The starting design is a 70-residue minibinder, two helices followed by a loop, set against the RNA polymerase sigma-70 region 2 domain-containing protein of Mycoplasma todarodis. All structures and binding effects described here come from prediction rather than measurement.

Target sequence: MLSKEIENLKKMSNTEIINKMLLDYNEAFDLVIANNQWSFSATPLEKEDVKNIFLSRIPTFIAEYNPEYNLKLKTFLCIRLKHVIFNESRKHNTHKYKVLNQRTQLLDRKYSVKCFSLPDTESHLDFSVLKPFEYSVYLSLFEACKSISFVAREHNVSRYIVERALIEIKRKIKKQLQ

Starting binder: MSEEELRRRAREAYRQIDEMEAAALAAADSPEERARLRAMYGNMRRTVRFRTWLNSPDGSGLNIPMSAAQ

Backbone model:
């Protein structure tokens, strides 16, 4: 989506923004929810609950979106939806890792393979402390699994600038884990 | 923990995730279940990558291959 089109989108009312994002991207949103349903399947949340929470936040996400980082709007919104799913799952119970561990333990018994245990460090992380560039780097590297070189090219900056951002991201995240 | 030990643990974690995913997909009864399983194991790989990077003294943990199927 062109930078001018993003500026026009930001001028629209909240209802108009939500309706346009549904018109353009609803199939992608439904796919993200389906692919991450395991995160909330043991909670009272339904797909519609998660989607409505996400839709209510779309105007905020649009205000935060920076086209200068050459990350497509569709991709940005889908990553934000995944974070909404994860965060809402945690709020409703602490069973996310329990459900995952139970399924893994059943597979271990059947196949004699020990599952990698996943401690719940992400349940308390606040990503709002990241600057916009830092958040974009985080999303590209750890959610989209792009390389440092790719992220540098994507943002039209040197690898050094991305590596400096990573140092700040790590410092801010480690501070929260104290 | 040394960078070498972090890399070894990450590679071992990825191998275990690959084995578990293959077994789970072989046991799955529907395309919808297979899609959910792929998303679950994909999230495990991303978590391994994130935690390996978080604990790396120089940030080099990002260059470890996650899976041939990625």
């Amino acid at each position: 989506m062109l930078s001018k089109e993003i500026e026009n989108l930001k001028k629209m009312s909240n209802t108009e923004i939500i309706n346009k994002m549904l018109l353009d991207y609803n199939e992608a949103f439904d796919l993200v929810i389906a692919n991450n349903q395991w995160s909330f399947s043991a909670t009272p949340l339904e797909k519609e609950d998660v989607k409505n929470i996400f839709l209510s936040r779309i105007p905020t996400f649009i205000a935060e979106y920076n086209p200068e980082y050459n990350l497509k709007l569709k991709t940005f919104l889908c990553i934000r939806l995944k974070h909404v799913i994860f965060n809402e799952s945690r709020k409703h119970n602490t069973h996310k890792y329990k459900v995952l561990n139970q399924r893994t333990q059943l597979l271990d018994r059947k196949y004699s393979v020990k599952c990698f245990s996943l401690p719940d460090t992400e349940s308390h992380l606040d990503f709002s402390v990241l600057k916009p560039f830092e958040y974009s780097v985080y999303l590209s590297l750890f959610e989209a699994c792009k390389s440092i070189s790719f992220v540098a090219r994507e943002h039209n900056v040197s690898r050094y600038i991305v590596e400096r951002a990573l140092i700040e991201i790590k410092r801010k995240i480690k501070k929260q884990l104290q | 923990m040394s960078e070498e030990e972090l890399r070894r643990r990450a590679r071992e974690a990825y191998r275990q995730i690959d084995e578990m995913e293959a077994a789970a997909l072989a046991a799955a009864d529907s395309p919808e279940e297979r899609a959910r399983l792929r998303a679950m194991y994909g999230n495990m790989r991303r978590t391994v990558r994130f935690r390996t990077w978080l604990n790396s003294p120089d940030g080099s943990g990002l260059n470890i291959p996650m899976s041939a199927a990625q």

The binder's first helix meets the target's Val113 and Phe116. Its second helix runs from the target's Asn35 and Trp38 to a largely hydrophobic surface around Phe142 and Ile173, and its loop lies over the target's Cys145 and Ile148. Each candidate is made from the baseline, the best design so far, and compared with it.

Q: Would replacing Met40 with Trp and Phe50 with Asp count as affinity maturation?

A: No, it is predicted to erode affinity severely. Both positions are in the second helix. Met40 rests on the target's Trp38, while Phe50 nestles among the target's Leu125, Tyr138, Phe142 and Ile173. The candidate has no reliable pose, so its contacts are unknown. Burying a carboxylate among those hydrophobic side chains is probably costly, though the bulkier Trp40 may share the blame.

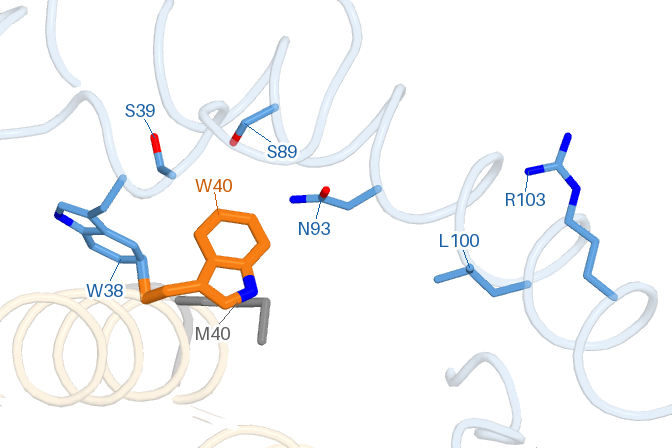
Met40 to Trp near the target's Trp38, Leu100 and Arg103, with the old side chain gray, the new one orange and target residues blue. Each close-up shows one of several predicted models, with close polar atoms joined by dashes; some don't hold up in repeat predictions, and the text doesn't count them.

Q: Is Leu54 to Gln, together with Gly59 to Tyr, harmful or helpful?

A: Very harmful, the prediction suggests. Leu54, at the end of the second helix, lies against the target's Ile173 and Lys174, and its backbone hydrogen-bonds to that lysine. Gly59, in the loop, only grazes the target's Lys170. No trustworthy complex emerges. Gln may be too polar for the leucine's place, or Tyr may crowd or stiffen the loop; the pair cannot be separated.

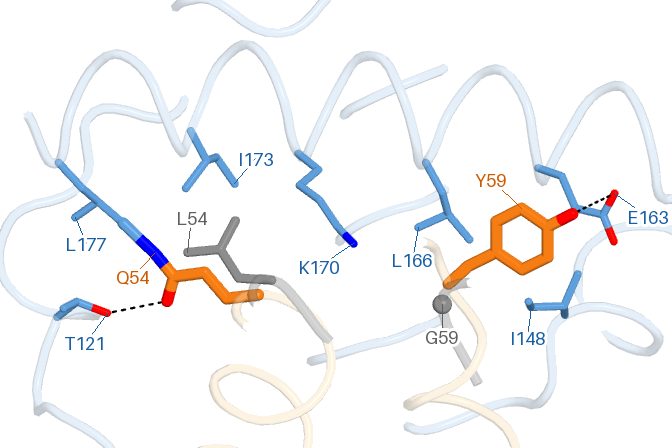
Leu54 to Gln and Gly59 to Tyr, with the target's Ile148, Lys170, Ile173 and Leu177.

Q: A colleague asks whether Arg49 to Phe makes the binder hold the target more poorly or more strongly. What is your opinion?

A: More poorly, by prediction. From the second helix, Arg49 hydrogen-bonds to the backbone of the target's Leu141 and Lys146 and leans on Cys145. Phe49 touches the target's Phe142 instead, but its ring cannot make those bonds. The binder's Asn43 also loses its hydrogen bond to the target's Lys82. New contacts from the binder's Asn55 and Leu62 apparently do not repay the polar losses.

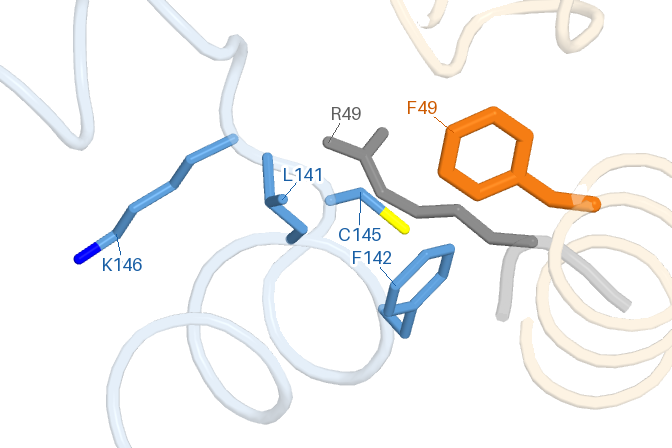
Arg49 to Phe beside the target's Leu141, Phe142, Cys145 and Lys146.

Q: Is the binder worse or better than the baseline after Phe50 to Leu?

A: It is predicted to bind worse. The candidate cannot be placed with confidence. Leu keeps the position hydrophobic, so the likely problem is size and shape: it offers less surface than Phe and no flat ring to the target's Tyr138 and Phe142.

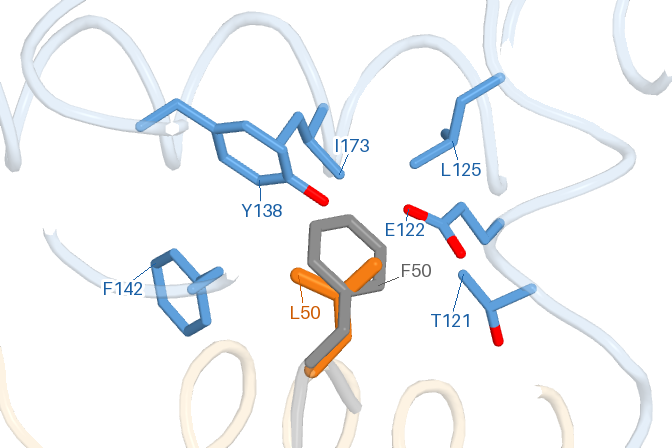
Phe50 to Leu among the target's Leu125, Tyr138, Phe142 and Ile173.

Q: What do Arg46 to Asp and Arg49 to Phe together do to complex formation?

A: Complex formation is predicted to be strongly disfavored. Arg46, in the second helix, sits close to the target's like-charged Lys82, but also lies along Glu143 and Cys145. No dependable pose is found. Since Phe49 alone costs less, Asp46 seems to add harm, perhaps by shortening the side chain and bringing a negative charge toward the target's Glu143.

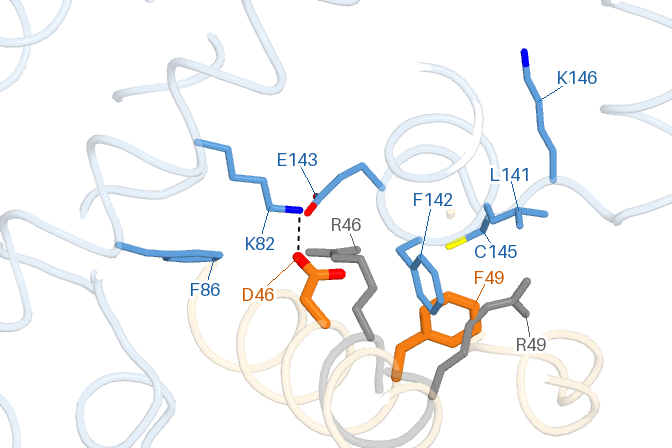
Arg46 to Asp and Arg49 to Phe, with the target's Lys82, Glu143, Cys145 and Lys146.

Q: Is Arg49 to Gln, combined with Leu54 to Arg, predicted to strengthen or weaken binding?

A: It is predicted to weaken it greatly. The pose is too uncertain to read. Gln49 can donate hydrogen bonds but may not reach the target backbone as Arg does, while Arg54 would bring a positive charge beside the target's Ile173 and Lys174. Either could be responsible.

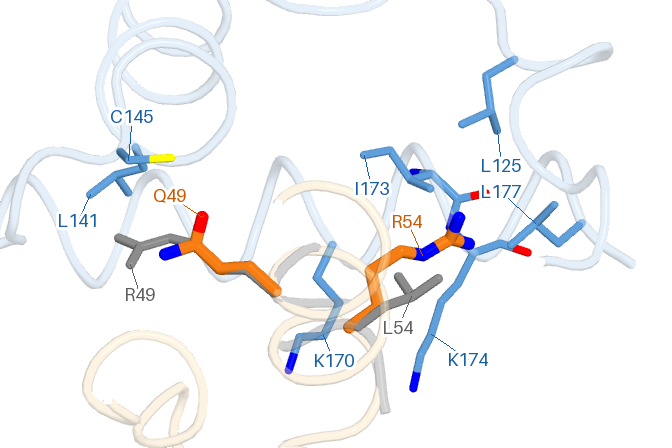
Arg49 to Gln and Leu54 to Arg, laid onto the earlier design's pose near the target's Leu141, Cys145, Ile173 and Lys174.

Q: Would Trp53 to Asn mature affinity?

A: No, predicted affinity falls sharply. Trp53, in the second helix, spreads its rings over the target's Phe142, Leu166, Ile169 and Lys170, and its backbone hydrogen-bonds to that lysine. The candidate finds no convincing pose. Small, polar Asn presumably leaves this broad hydrophobic patch uncovered.

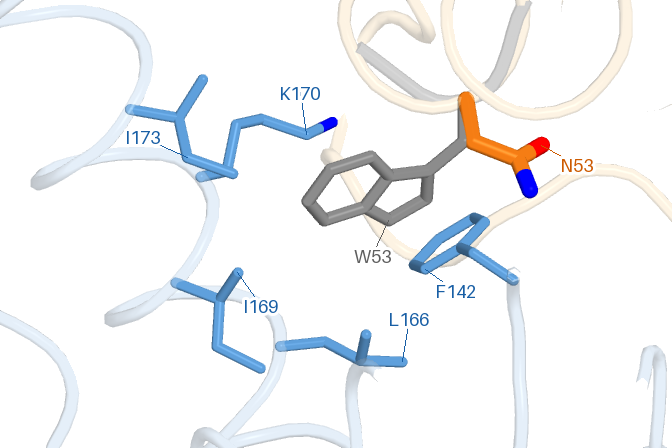
Trp53 to Asn, laid onto the earlier design's pose beside the target's Phe142, Leu166, Ile169 and Lys170.

Q: Is Gln16 to Glu, together with Met40 to Arg, harmful or helpful?

A: Helpful, the prediction suggests. In the first helix, Gln16 merely brushes the target's Lys114 and Cys115, whereas Glu16 settles against Tyr111. Arg40 trades methionine's contact with the target's Trp38 for a salt bridge to Asp108, and the binder's Arg49 gains contact with the target's Phe142. Charged side chains plausibly suit this polar stretch of the target, but neither replacement can take the credit alone. Both are carried into the new baseline.

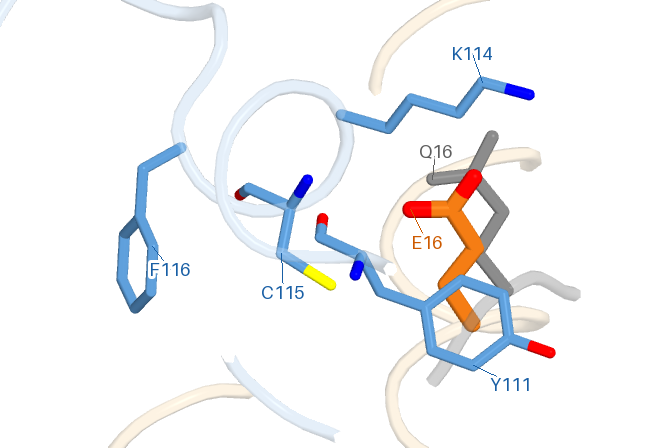
Gln16 to Glu with the target's Tyr111, Lys114, Cys115 and Phe116.

Q: My colleague wonders whether Arg51 to Glu with Trp53 to Phe binds more poorly or more strongly than the baseline. What do you think?

A: More poorly, by prediction. In this baseline, Arg51 of the second helix touches the target's Leu118 and forms salt bridges with Asp120 and Glu122. Glu51 gives these up for a hydrogen bond to the target's Ser117. Phe53 keeps the target's Phe142, Leu166 and Lys170 but no longer reaches Ile169 or Ile173, and the pose shifts. The reversed charge and the smaller ring could both contribute.

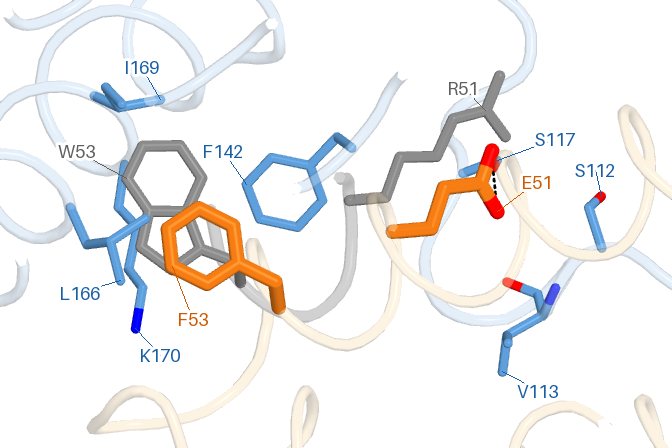
Arg51 to Glu and Trp53 to Phe, with the target's Ser117, Phe142, Leu166 and Ile169.

Q: Is the binder worse or better after Arg36 to Asn?

A: It is predicted to bind about the same. Arg36, in the second helix, has no consistent partner here, and Asn36 only skims the target from Ala34 to Trp38. As the pose shifts, the binder's Asn43 gains the target's Trp38 and its Met20 loses the target's Tyr111, which may roughly cancel. The baseline keeps Arg36.

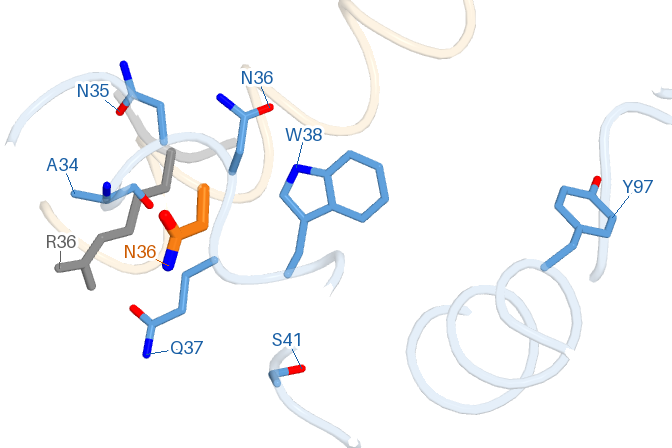
Arg36 to Asn beside the target's stretch from Ala34 to Trp38.

Q: What does Leu37 to Thr do to complex formation?

A: It is predicted to leave complex formation essentially unaffected. Neither side chain at this second-helix position holds a lasting contact with the target, so there seems little to gain or lose. Leu37 stays.

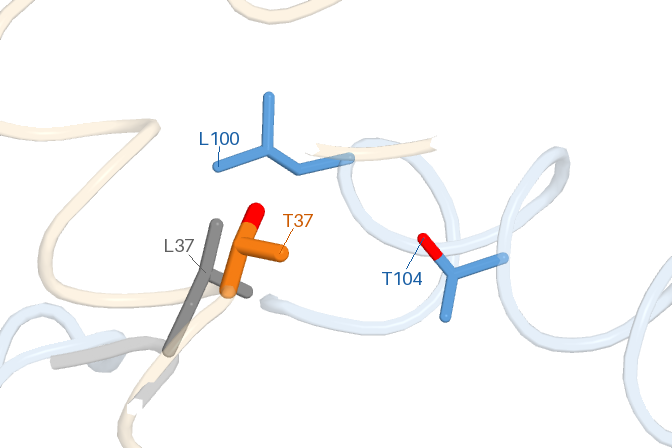
Leu37 to Thr, with the target's Leu100 and Thr104.

Q: Is Ala13 to Tyr, combined with Arg51 to Tyr, predicted to strengthen or weaken binding?

A: It is predicted to weaken it. Position 13, in the first helix, has no regular target contact as either Ala or Tyr. Tyr51 still touches the target's Leu118 but cannot form salt bridges with Asp120 and Glu122. The pose moves, and the binder's Met20 and Arg49 lose packing. Losing the positive charge is a plausible cause, though Tyr13 may contribute.

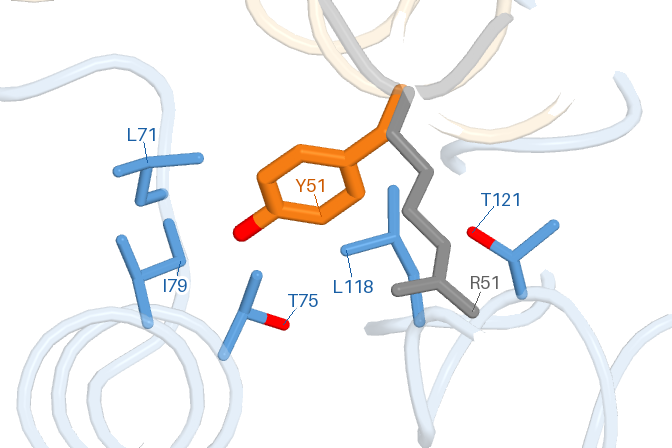
Arg51 to Tyr, with the old binder laid onto the new pose near the target's Leu118 and Thr121.

Q: Would Gly59 to Asp be an affinity-maturing replacement?

A: Yes, it is predicted to mature affinity. Where Gly only grazes the target's Lys170, Asp59 lies against Ile148, and the binder's nearby Leu62 gains the target's Leu141. A small side chain may help seat the loop. The contacts explain this only partly, since Asp59 approaches the target's like-charged Glu163, and the binder loses the Arg51 bridge to Glu122 and the Trp53 contact with Ile173. Asp59 joins the baseline.

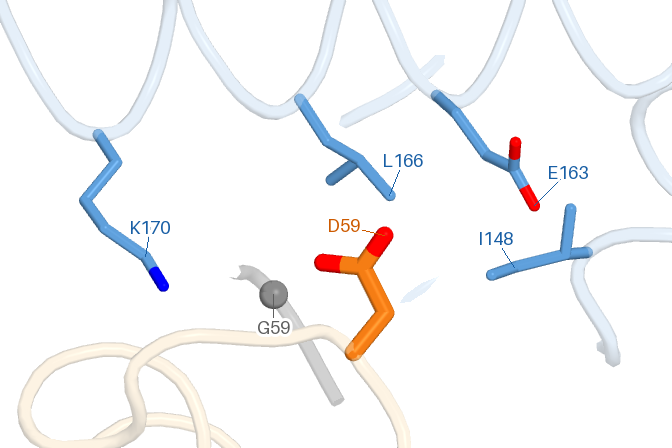
Gly59 to Asp among the target's Ile148, Glu163, Leu166 and Lys170.

Q: Is Arg36 to Gln, together with Ile64 to Val, harmful or helpful?

A: Very harmful, the prediction suggests. Arg36 now rests on the target's Asn35, whereas Gln36 meets Leu100 in a shifted pose. Loop position 64 has no stable partner before or after. The binder's Asp59 leaves the target's Ile148, while new contacts appear, including a salt bridge from the binder's Glu33 to the target's Arg103. These changes do not account for so large a loss, especially as Asn36 is tolerated in an earlier baseline.

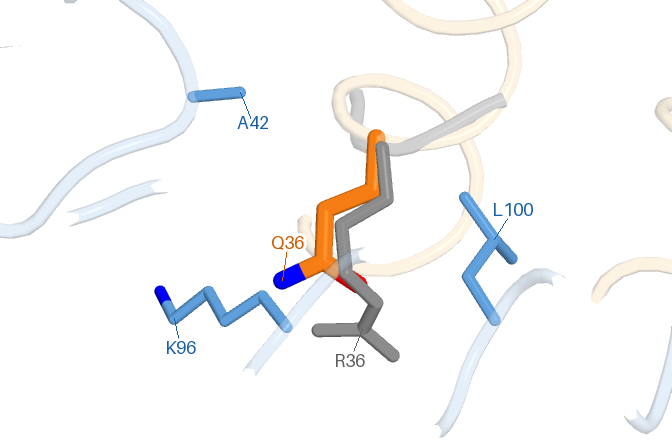
Arg36 to Gln, with the old binder laid onto the new pose near the target's Ala42, Lys96 and Leu100.

Q: My colleague asks whether Arg9 to Lys binds more poorly or more strongly than the baseline. Your view?

A: Predicted binding is comparable. This first-helix position keeps its positive charge and has no persistent target contact either way. The binder's Met20 picks up the target's Val113 without evident benefit, and Arg9 stays.

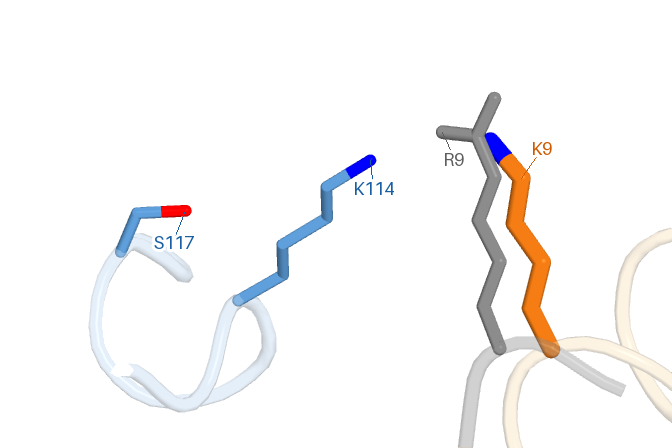
Arg9 to Lys, with the target's Lys114 and Ser117.

Q: Which design comes out best overall?

A: The one carrying Gln16 to Glu, Met40 to Arg and Gly59 to Asp, which is predicted to bind far better than the start. In its confidently modelled interface, Glu16 hydrogen-bonds to the target's Ser112 and Arg46 forms a salt bridge with the target's Glu143. The bridge from Arg40 to the target's Asp108 is not among the final contacts.

Final binder: MSEEELRRRAREAYREIDEMEAAALAAADSPEERARLRARYGNMRRTVRFRTWLNSPDDSGLNIPMSAAQ

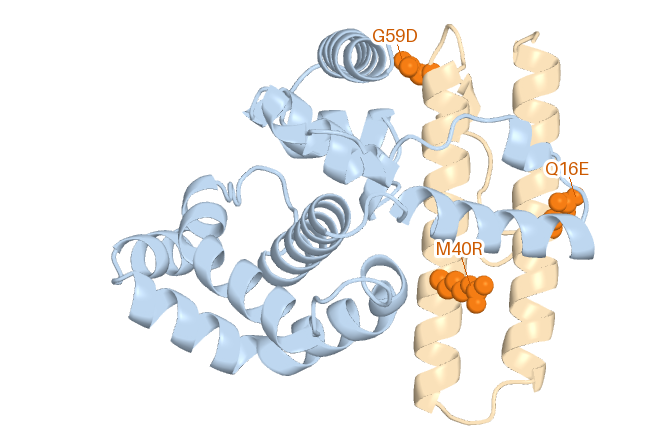
The whole final complex, with the target pale blue, the binder pale orange and the side chains that differ from the start as orange spheres.

Q: What does this target want from a binder?

A: The predictions favor a second helix that presents large aromatic side chains to the target's hydrophobic surface around Phe142 and Ile173, namely Phe50 and Trp53, with Arg49 hydrogen-bonding to the target backbone alongside. Leu54 and the arginines at 46 and 51, which lie near acidic target residues, also look worth keeping, though they are only ever replaced in pairs. At the edges, the predictions favor Asp59 in the binder's loop and Glu16 together with Arg40, while conservative or small changes at binder positions 9 and 37 make little difference. They argue against shrinking the aromatics or making them polar, against trading Arg49's hydrogen bonds for a ring and, more tentatively, against acidic side chains at 46 and 51.